The target was a polysaccharide deacetylase family protein from Actinomycetes.

Target sequence: MVTGTLSSGSEPEPMGATDQQASDGGGTNEVIHQVDTDDRVIFVTIDDGHYPSPRALDLVREHQMPVSLFLNAEPVRLHASYFEEYVALGNRVHSHTMNHPDLRQLAPAGQEEEICGMVEMLQENFDPSAIGSLLRAPYGASDASTAEAAAACDITTVVHWSGTAEDGHVSLAHGDELLPGDIILTHFTDDLPANLEQIQRMADEAGLTIARLEDYL

Starting nanobody, numbered sequentially along its chain: ELQLVESGGGLVQAGGSLTVSCAASGSISSIYIMGWSRQAPGKERELVAEISIYGIINYADTVKGRFTISRDNAKNTLYLQMNSLKPEDTAMYYCAALTHDDLPPDKYDYWGQGTQVTVSG

Folding the sequences together gives this model.
Amino acid sequence: MVTGTLSSGSEPEPMGATDQQASDGGGTNEVIHQVDTDDRVIFVTIDDGHYPSPRALDLVREHQMPVSLFLNAEPVRLHASYFEEYVALGNRVHSHTMNHPDLRQLAPAGQEEEICGMVEMLQENFDPSAIGSLLRAPYGASDASTAEAAAACDITTVVHWSGTAEDGHVSLAHGDELLPGDIILTHFTDDLPANLEQIQRMADEAGLTIARLEDYL
Amino acid sequence: ELQLVESGGGLVQAGGSLTVSCAASGSISSIYIMGWSRQAPGKERELVAEISIYGIINYADTVKGRFTISRDNAKNTLYLQMNSLKPEDTAMYYCAALTHDDLPPDKYDYWGQGTQVTVSG
């Protein structure tokens, strides 16, 4: 019985200050793969920003779908007005580092530059109320220096995922069906509209609601 | 689906230079990392160099200072300029691409068929 219980696919637990039952460790960033909640909800997160699909934005608007955006610097510089449309719907933007490096290959100062630099880029382009305090590490690749760097940048949570949506297909780390608290990763790519539609369809079939991640963290 | 086609391999004398290239084609909107790996007869394939969509570069220690990787994102073309070539650089050179942000960087999901580089002398 290990809980993972509170959560699903990841796990083990050692010790120290890690894991997952107790949520927030004030000032220490934990990495989460799903949200531990009794509510029947899942979460949609969208990375990078490379392909600003008008149809994806229309779907988010039509479904009133809460999404959380994890953006890199160049997409924001090139397409800030597109992301403002998501912000206008109540969605928040978060750091996905400036240049999408494997953070584990950078010295701690380099990790801070990538993480904090992206926060600053967001502050330069979006209203302060739209800027969140979450980080998603490129490639899902982080280490202990990442937690320290994130904390130095006022990041409160490092967010990974428990499922992905690509090519209109959802893959889950823990099985074949969505579970409450699942965090679904997808990307600003040309297949994003199909991915959003599939996530919504699967949530409807499972009796789950897509909720706002920031309300649960 | 993404296809990777290498070209530019050949025979070159030790101390010489050669550029290999890799053209990526197909229906794919993002290629997060492109890279070159090589395999000499009887040895395991090894990473030579890789470059991300935003220009983050990593080189194997054995080629650092002699090889230069670059990519043209508009053309989805990857280049490897090889200078000061040594007989030990003789290998089949493979282009590889990572198209997913949810995989470790050392797990390329597309590979080309390779181009042979032979350094004599």

All structures and outcomes were computed rather than measured, with each mutation judged by the interface of its predicted complex.

The first variant carried S30K in the binder's CDR1 and was predicted to boost binding. The starting nanobody had no reliable placement on the target, whereas K30 formed salt bridges with target D167 and D191 and rested against T189 and D191. A long, positively charged side chain probably reached acidic groups that serine could not, giving the loop an anchor. The mutation was kept.

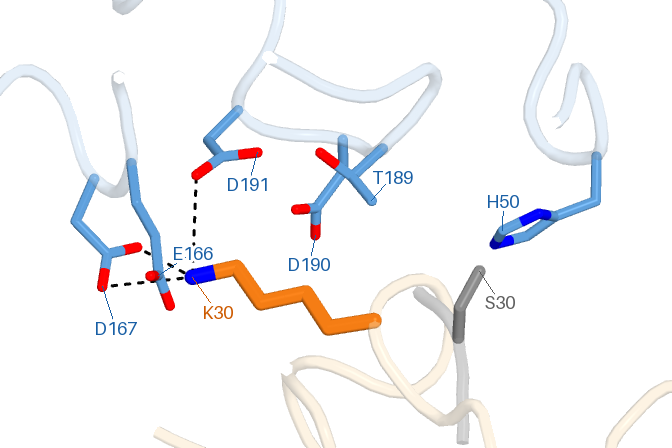
S30K, with the old side chain in gray, the new one in orange and target residues, including E166, D167, T189 and D191, in blue. The close-ups each come from a single predicted structure, whose polar contacts are dashed; the description keeps to bonds found in a majority of the models.

I33T, also in CDR1, ranked far lower than the best design so far and was dropped. I33 had only grazed target Y139, yet with threonine the complex could no longer be modelled with confidence. So faint a contact does not explain the loss; isoleucine may instead have supported the binder's own loops.

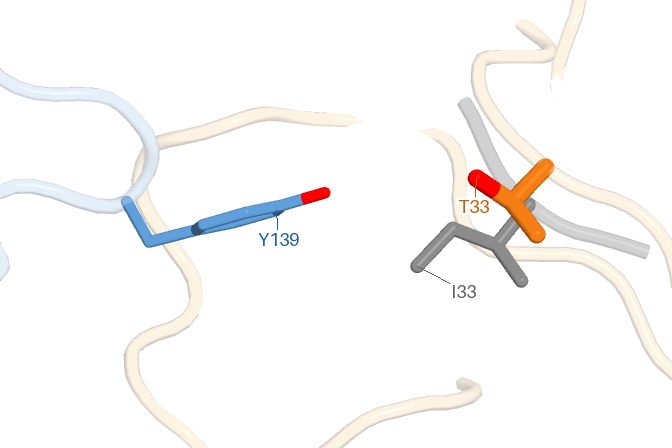
The binder's I33T mutation beside target Y139.

In CDR3, P105G was computed to be unfavorable. The proline ring had lain against target D102 and Y139, and the glycine variant found no convincing binding position. Glycine removes that packing surface and loosens the backbone, and either change could have mattered. Proline stayed.

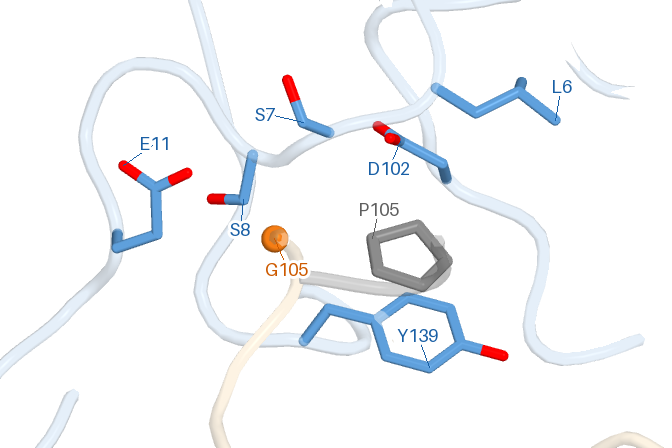
P105G laid onto the earlier design's pose, with target residues including S8, D102 and Y139.

Replacing the neighboring proline, in P104Y, was predicted to diminish binding sharply. P104 had contacted target S8, but with tyrosine the binder's placement became uncertain. The large ring may have been hard to accommodate, or the turn may have depended on proline's restricted backbone. This proline was also retained.

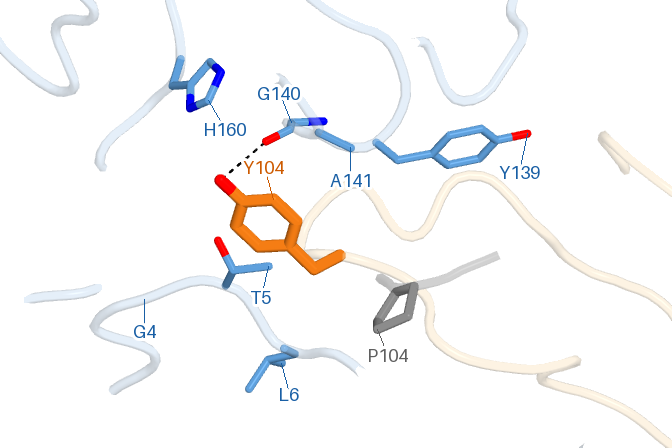
P104Y among target residues including L6, Y139, G140 and H160.

The CDR2 mutation Y54W underperformed in silico and was set aside. Y54 had hydrogen-bonded to target N72 while fitting against N72, E74, P75, N99 and H100. Tryptophan kept the hydrogen bond and reached target H50, but gave up the helix residues E74 and P75. Elsewhere, binder S29 gained contact with target T189, while binder Y32 parted from target H100 and binder P105 from target D102. The larger ring seemed a poorer match for this surface.

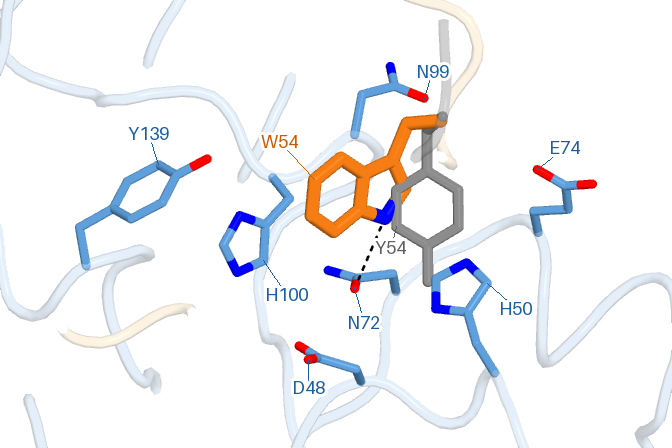
Y54W with target residues including H50, N72, E74, N99 and H100.

D102T in the binder's CDR3 was expected to enhance affinity and was carried forward. Both aspartate and threonine leaned on target W161. The binder shifted, losing the contacts of its I56 with target P101 and its P105 with target D102, as well as a backbone hydrogen bond between its D101 and target Y139. These losses do not account for the gain. Plausibly, a neutral side chain with a methyl group suited the tryptophan better, and shedding a negative charge helped on an acidic target.

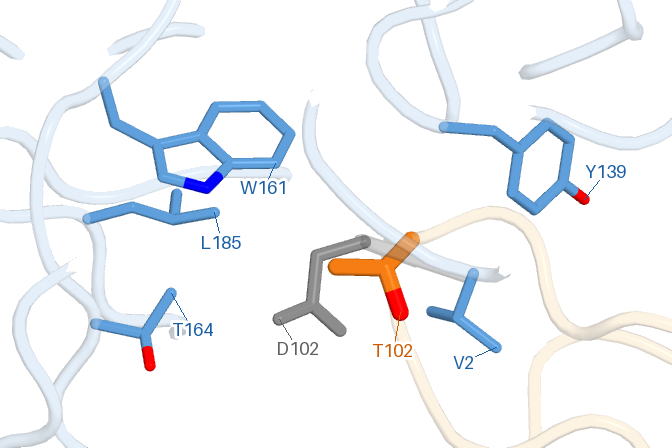
The binder's D102T mutation with target residues including Y139, W161, T164 and L185.

The variant with H100F in CDR3 ranked far lower and was discarded. The binder's histidine had made only glancing contact with target Y139 and E166. Phenylalanine instead settled against target D48, H50 and H100, and the binder moved. Pressing a nonpolar ring onto this polar patch may have displaced water without replacing its hydrogen bonds.

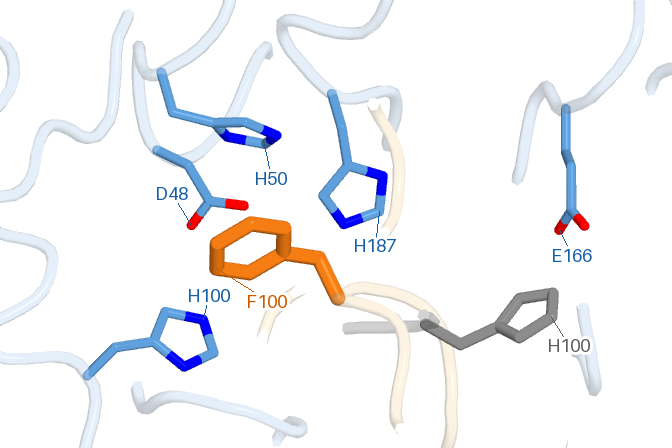
The binder's H100F mutation with target D48, H50, H100, E166 and H187.

Y54V was predicted to diminish binding, so tyrosine remained. In a shifted complex, valine touched only target E74, forfeiting the hydrogen bond to N72 and the packing against N72, P75, N99 and H100. It was probably too short to span the target's helix and loops, and its side chain offered no polar group.

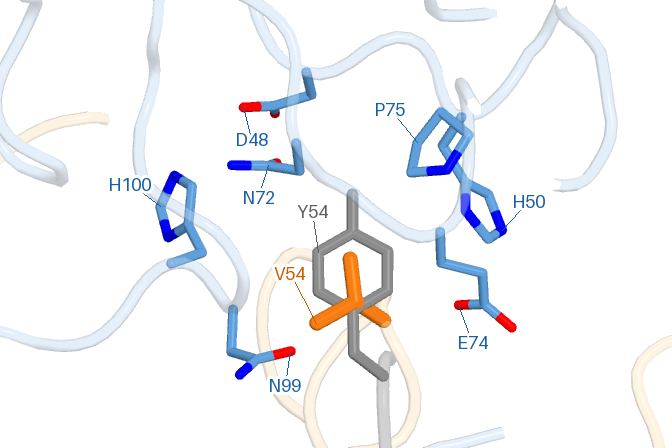
Y54V with target residues including N72, E74, P75 and N99.

The reversion K30S underperformed the best design so far in silico. By this stage K30 formed salt bridges with target E166, D167 and D191 and lay against T189. Serine merely brushed target H50 and T189, and the binder changed position. This supported the idea that the acidic cluster rewards a positive charge, and lysine was kept.

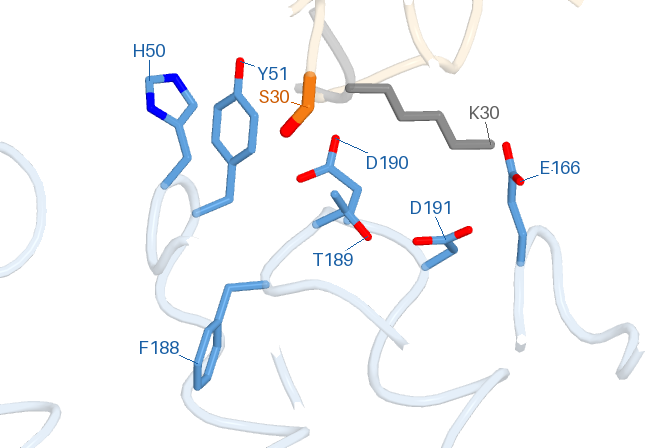
K30S with target residues including H50, E166, T189 and D191.

Shortening a CDR3 side chain with L103V was computed to be unfavorable, and the mutation was not adopted. Leucine had packed against target Y139, which valine scarcely reached. As the binder shifted, its L98 also lost contact with that ring. Valine apparently weakened the hydrophobic cover on Y139 and supplied nothing in exchange.

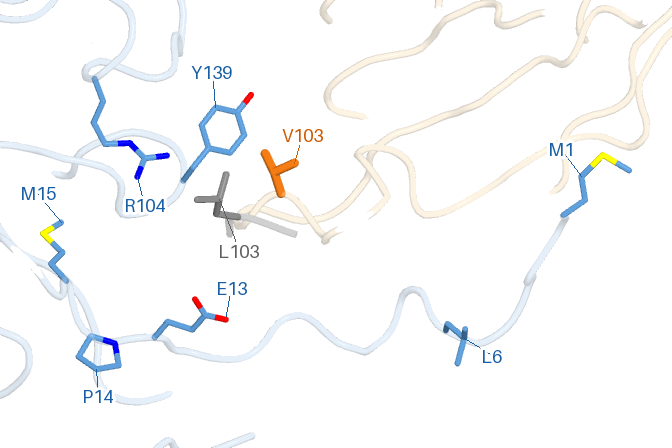
L103V with target residues including L6, M15, R104 and Y139.

Y54W, retried now that D102T was present, again ranked lower and was rejected. This time the binder moved, and tryptophan hydrogen-bonded to target H50 in place of N72. It still lay against target N72, N99 and H100 but once more lacked tyrosine's contacts with E74 and P75, suggesting that this stretch of helix contributed to the preference for tyrosine.

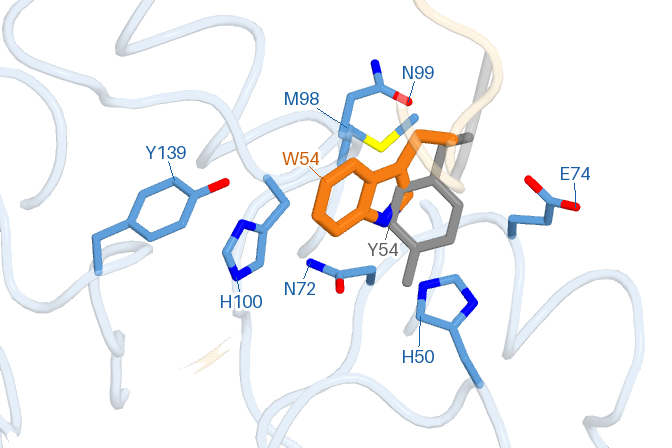
Y54W with target residues including H50, N72, E74, M98 and H100.

L103G outperformed the best design so far in silico and was retained. Leucine's packing on target Y139 gave way to a hydrogen bond between the backbones of G103 and Y139. The binder repositioned, bringing its P105 back against target D102 and Y139. Glycine probably let the main chain approach closely or bend in a way that branched valine could not, which would explain why trimming the side chain and removing it had opposite effects.

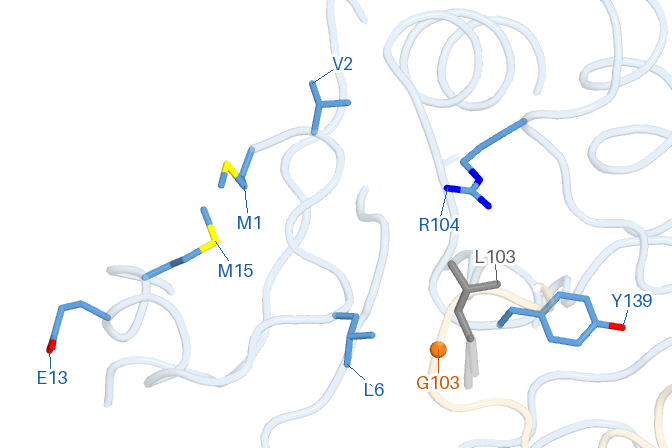
L103G with target residues including L6, M15, R104 and Y139.

The charge reversal K107E in CDR3 was predicted to boost binding and joined the design. Neither lysine nor glutamate made a persistent contact with the target, so direct contacts offer no explanation. An effect on loop conformation or longer-range electrostatics was possible.

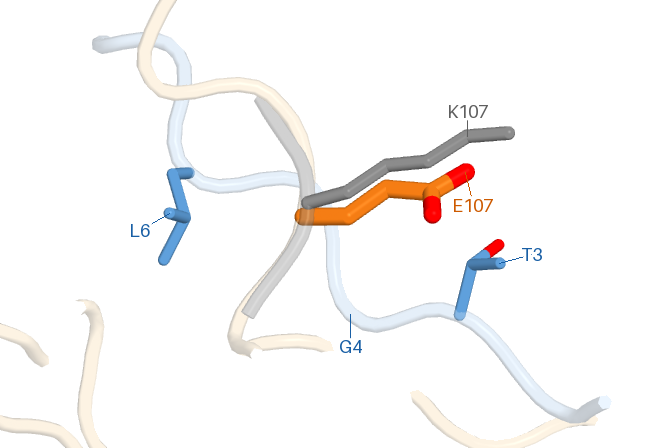
K107E with target T3, G4 and L6.

S29V in CDR1 was expected to reduce affinity greatly and was dropped. S29 had hydrogen-bonded to both the side chain and backbone of target D190, used its own backbone to bond with H50, and nestled against Y51, T189 and D190. Valine held no lasting contact. In the rearranged complex, binder K30 lost its salt bridges to target E166 and D167 and its contact with T189. New contacts, from binder K30 to target H50 and from binder D101 to target H100 and H187, evidently did not compensate. The small hydroxyl-bearing residue probably helped hold its lysine neighbor in position.

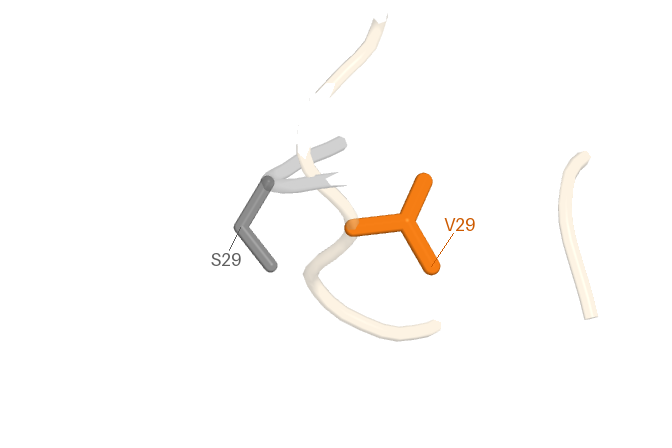
S29V with the old binder laid onto the new pose, where no target residue is near enough to be drawn.

T102R in CDR3 ranked lower, leaving threonine in place. Arginine preserved threonine's contact with target W161 and added packing on T164 and a salt bridge to E166, so the contacts alone do not explain the result. Immobilizing a long, charged side chain may have cost more than it returned, particularly as E166 already had a partner in binder K30.

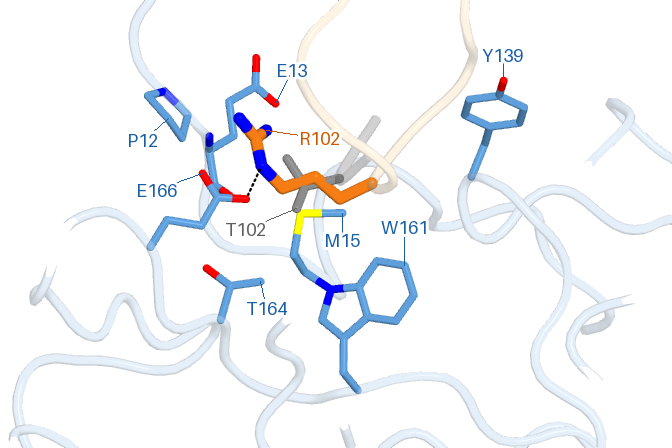
T102R with target residues including Y139, W161, T164 and E166.

The best design overall combined S30K, D102T, L103G and K107E. It ranked far higher than the starting nanobody, and its interface was predicted with confidence.

Final sequence: ELQLVESGGGLVQAGGSLTVSCAASGSISKIYIMGWSRQAPGKERELVAEISIYGIINYADTVKGRFTISRDNAKNTLYLQMNSLKPEDTAMYYCAALTHDTGPPDEYDYWGQGTQVTVSG

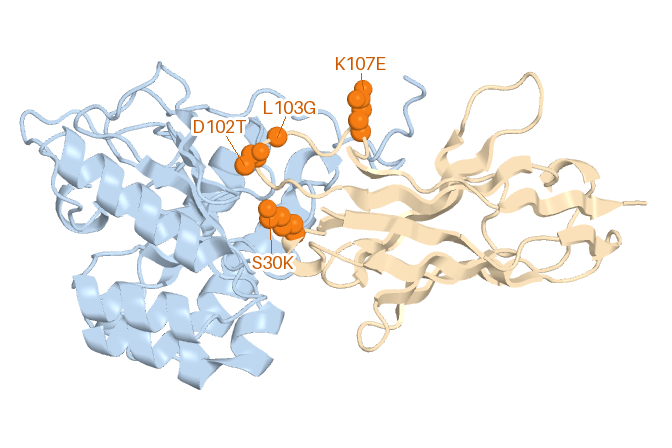
The final complex, with the target in pale blue, the binder in pale orange and the side chains that differ from the start as orange spheres.

Against this target, the predictions favored a polar anchor in CDR1: a small hydrogen-bonding serine at binder position 29 for target D190, beside a lysine at 30 for the acidic cluster of E166, D167 and D191. In CDR2 they preferred tyrosine at 54, which bonded to target N72 and reached both E74 and P75, over larger tryptophan or smaller valine.

In CDR3 they favored a compact, neutral threonine at 102 against target W161, glycine at 103 for a backbone hydrogen bond to target Y139, and proline at 105 against target D102 and Y139. Binder I33, P104 and E107 were also preferred, for reasons less evident from their contacts.

Several binder residues completed the modelled interface, although their importance went untested. Y32 hydrogen-bonded to target D48, while the aliphatic I53, I56 and L98 covered target H50, the N99 and P101 pair, and Y139, respectively. Binder D101 hydrogen-bonded to target H96 and H100 despite lying near the like charges of D47 and D48.

The predictions argued against putting nonpolar side chains at binder positions 29 and 100, replacing the CDR3 prolines at 104 and 105, and placing either charge at 102. Added contacts did not reliably raise a variant's rank, and around target Y139 and W161 the preferred residues were small ones that appeared to let the loop fit closely.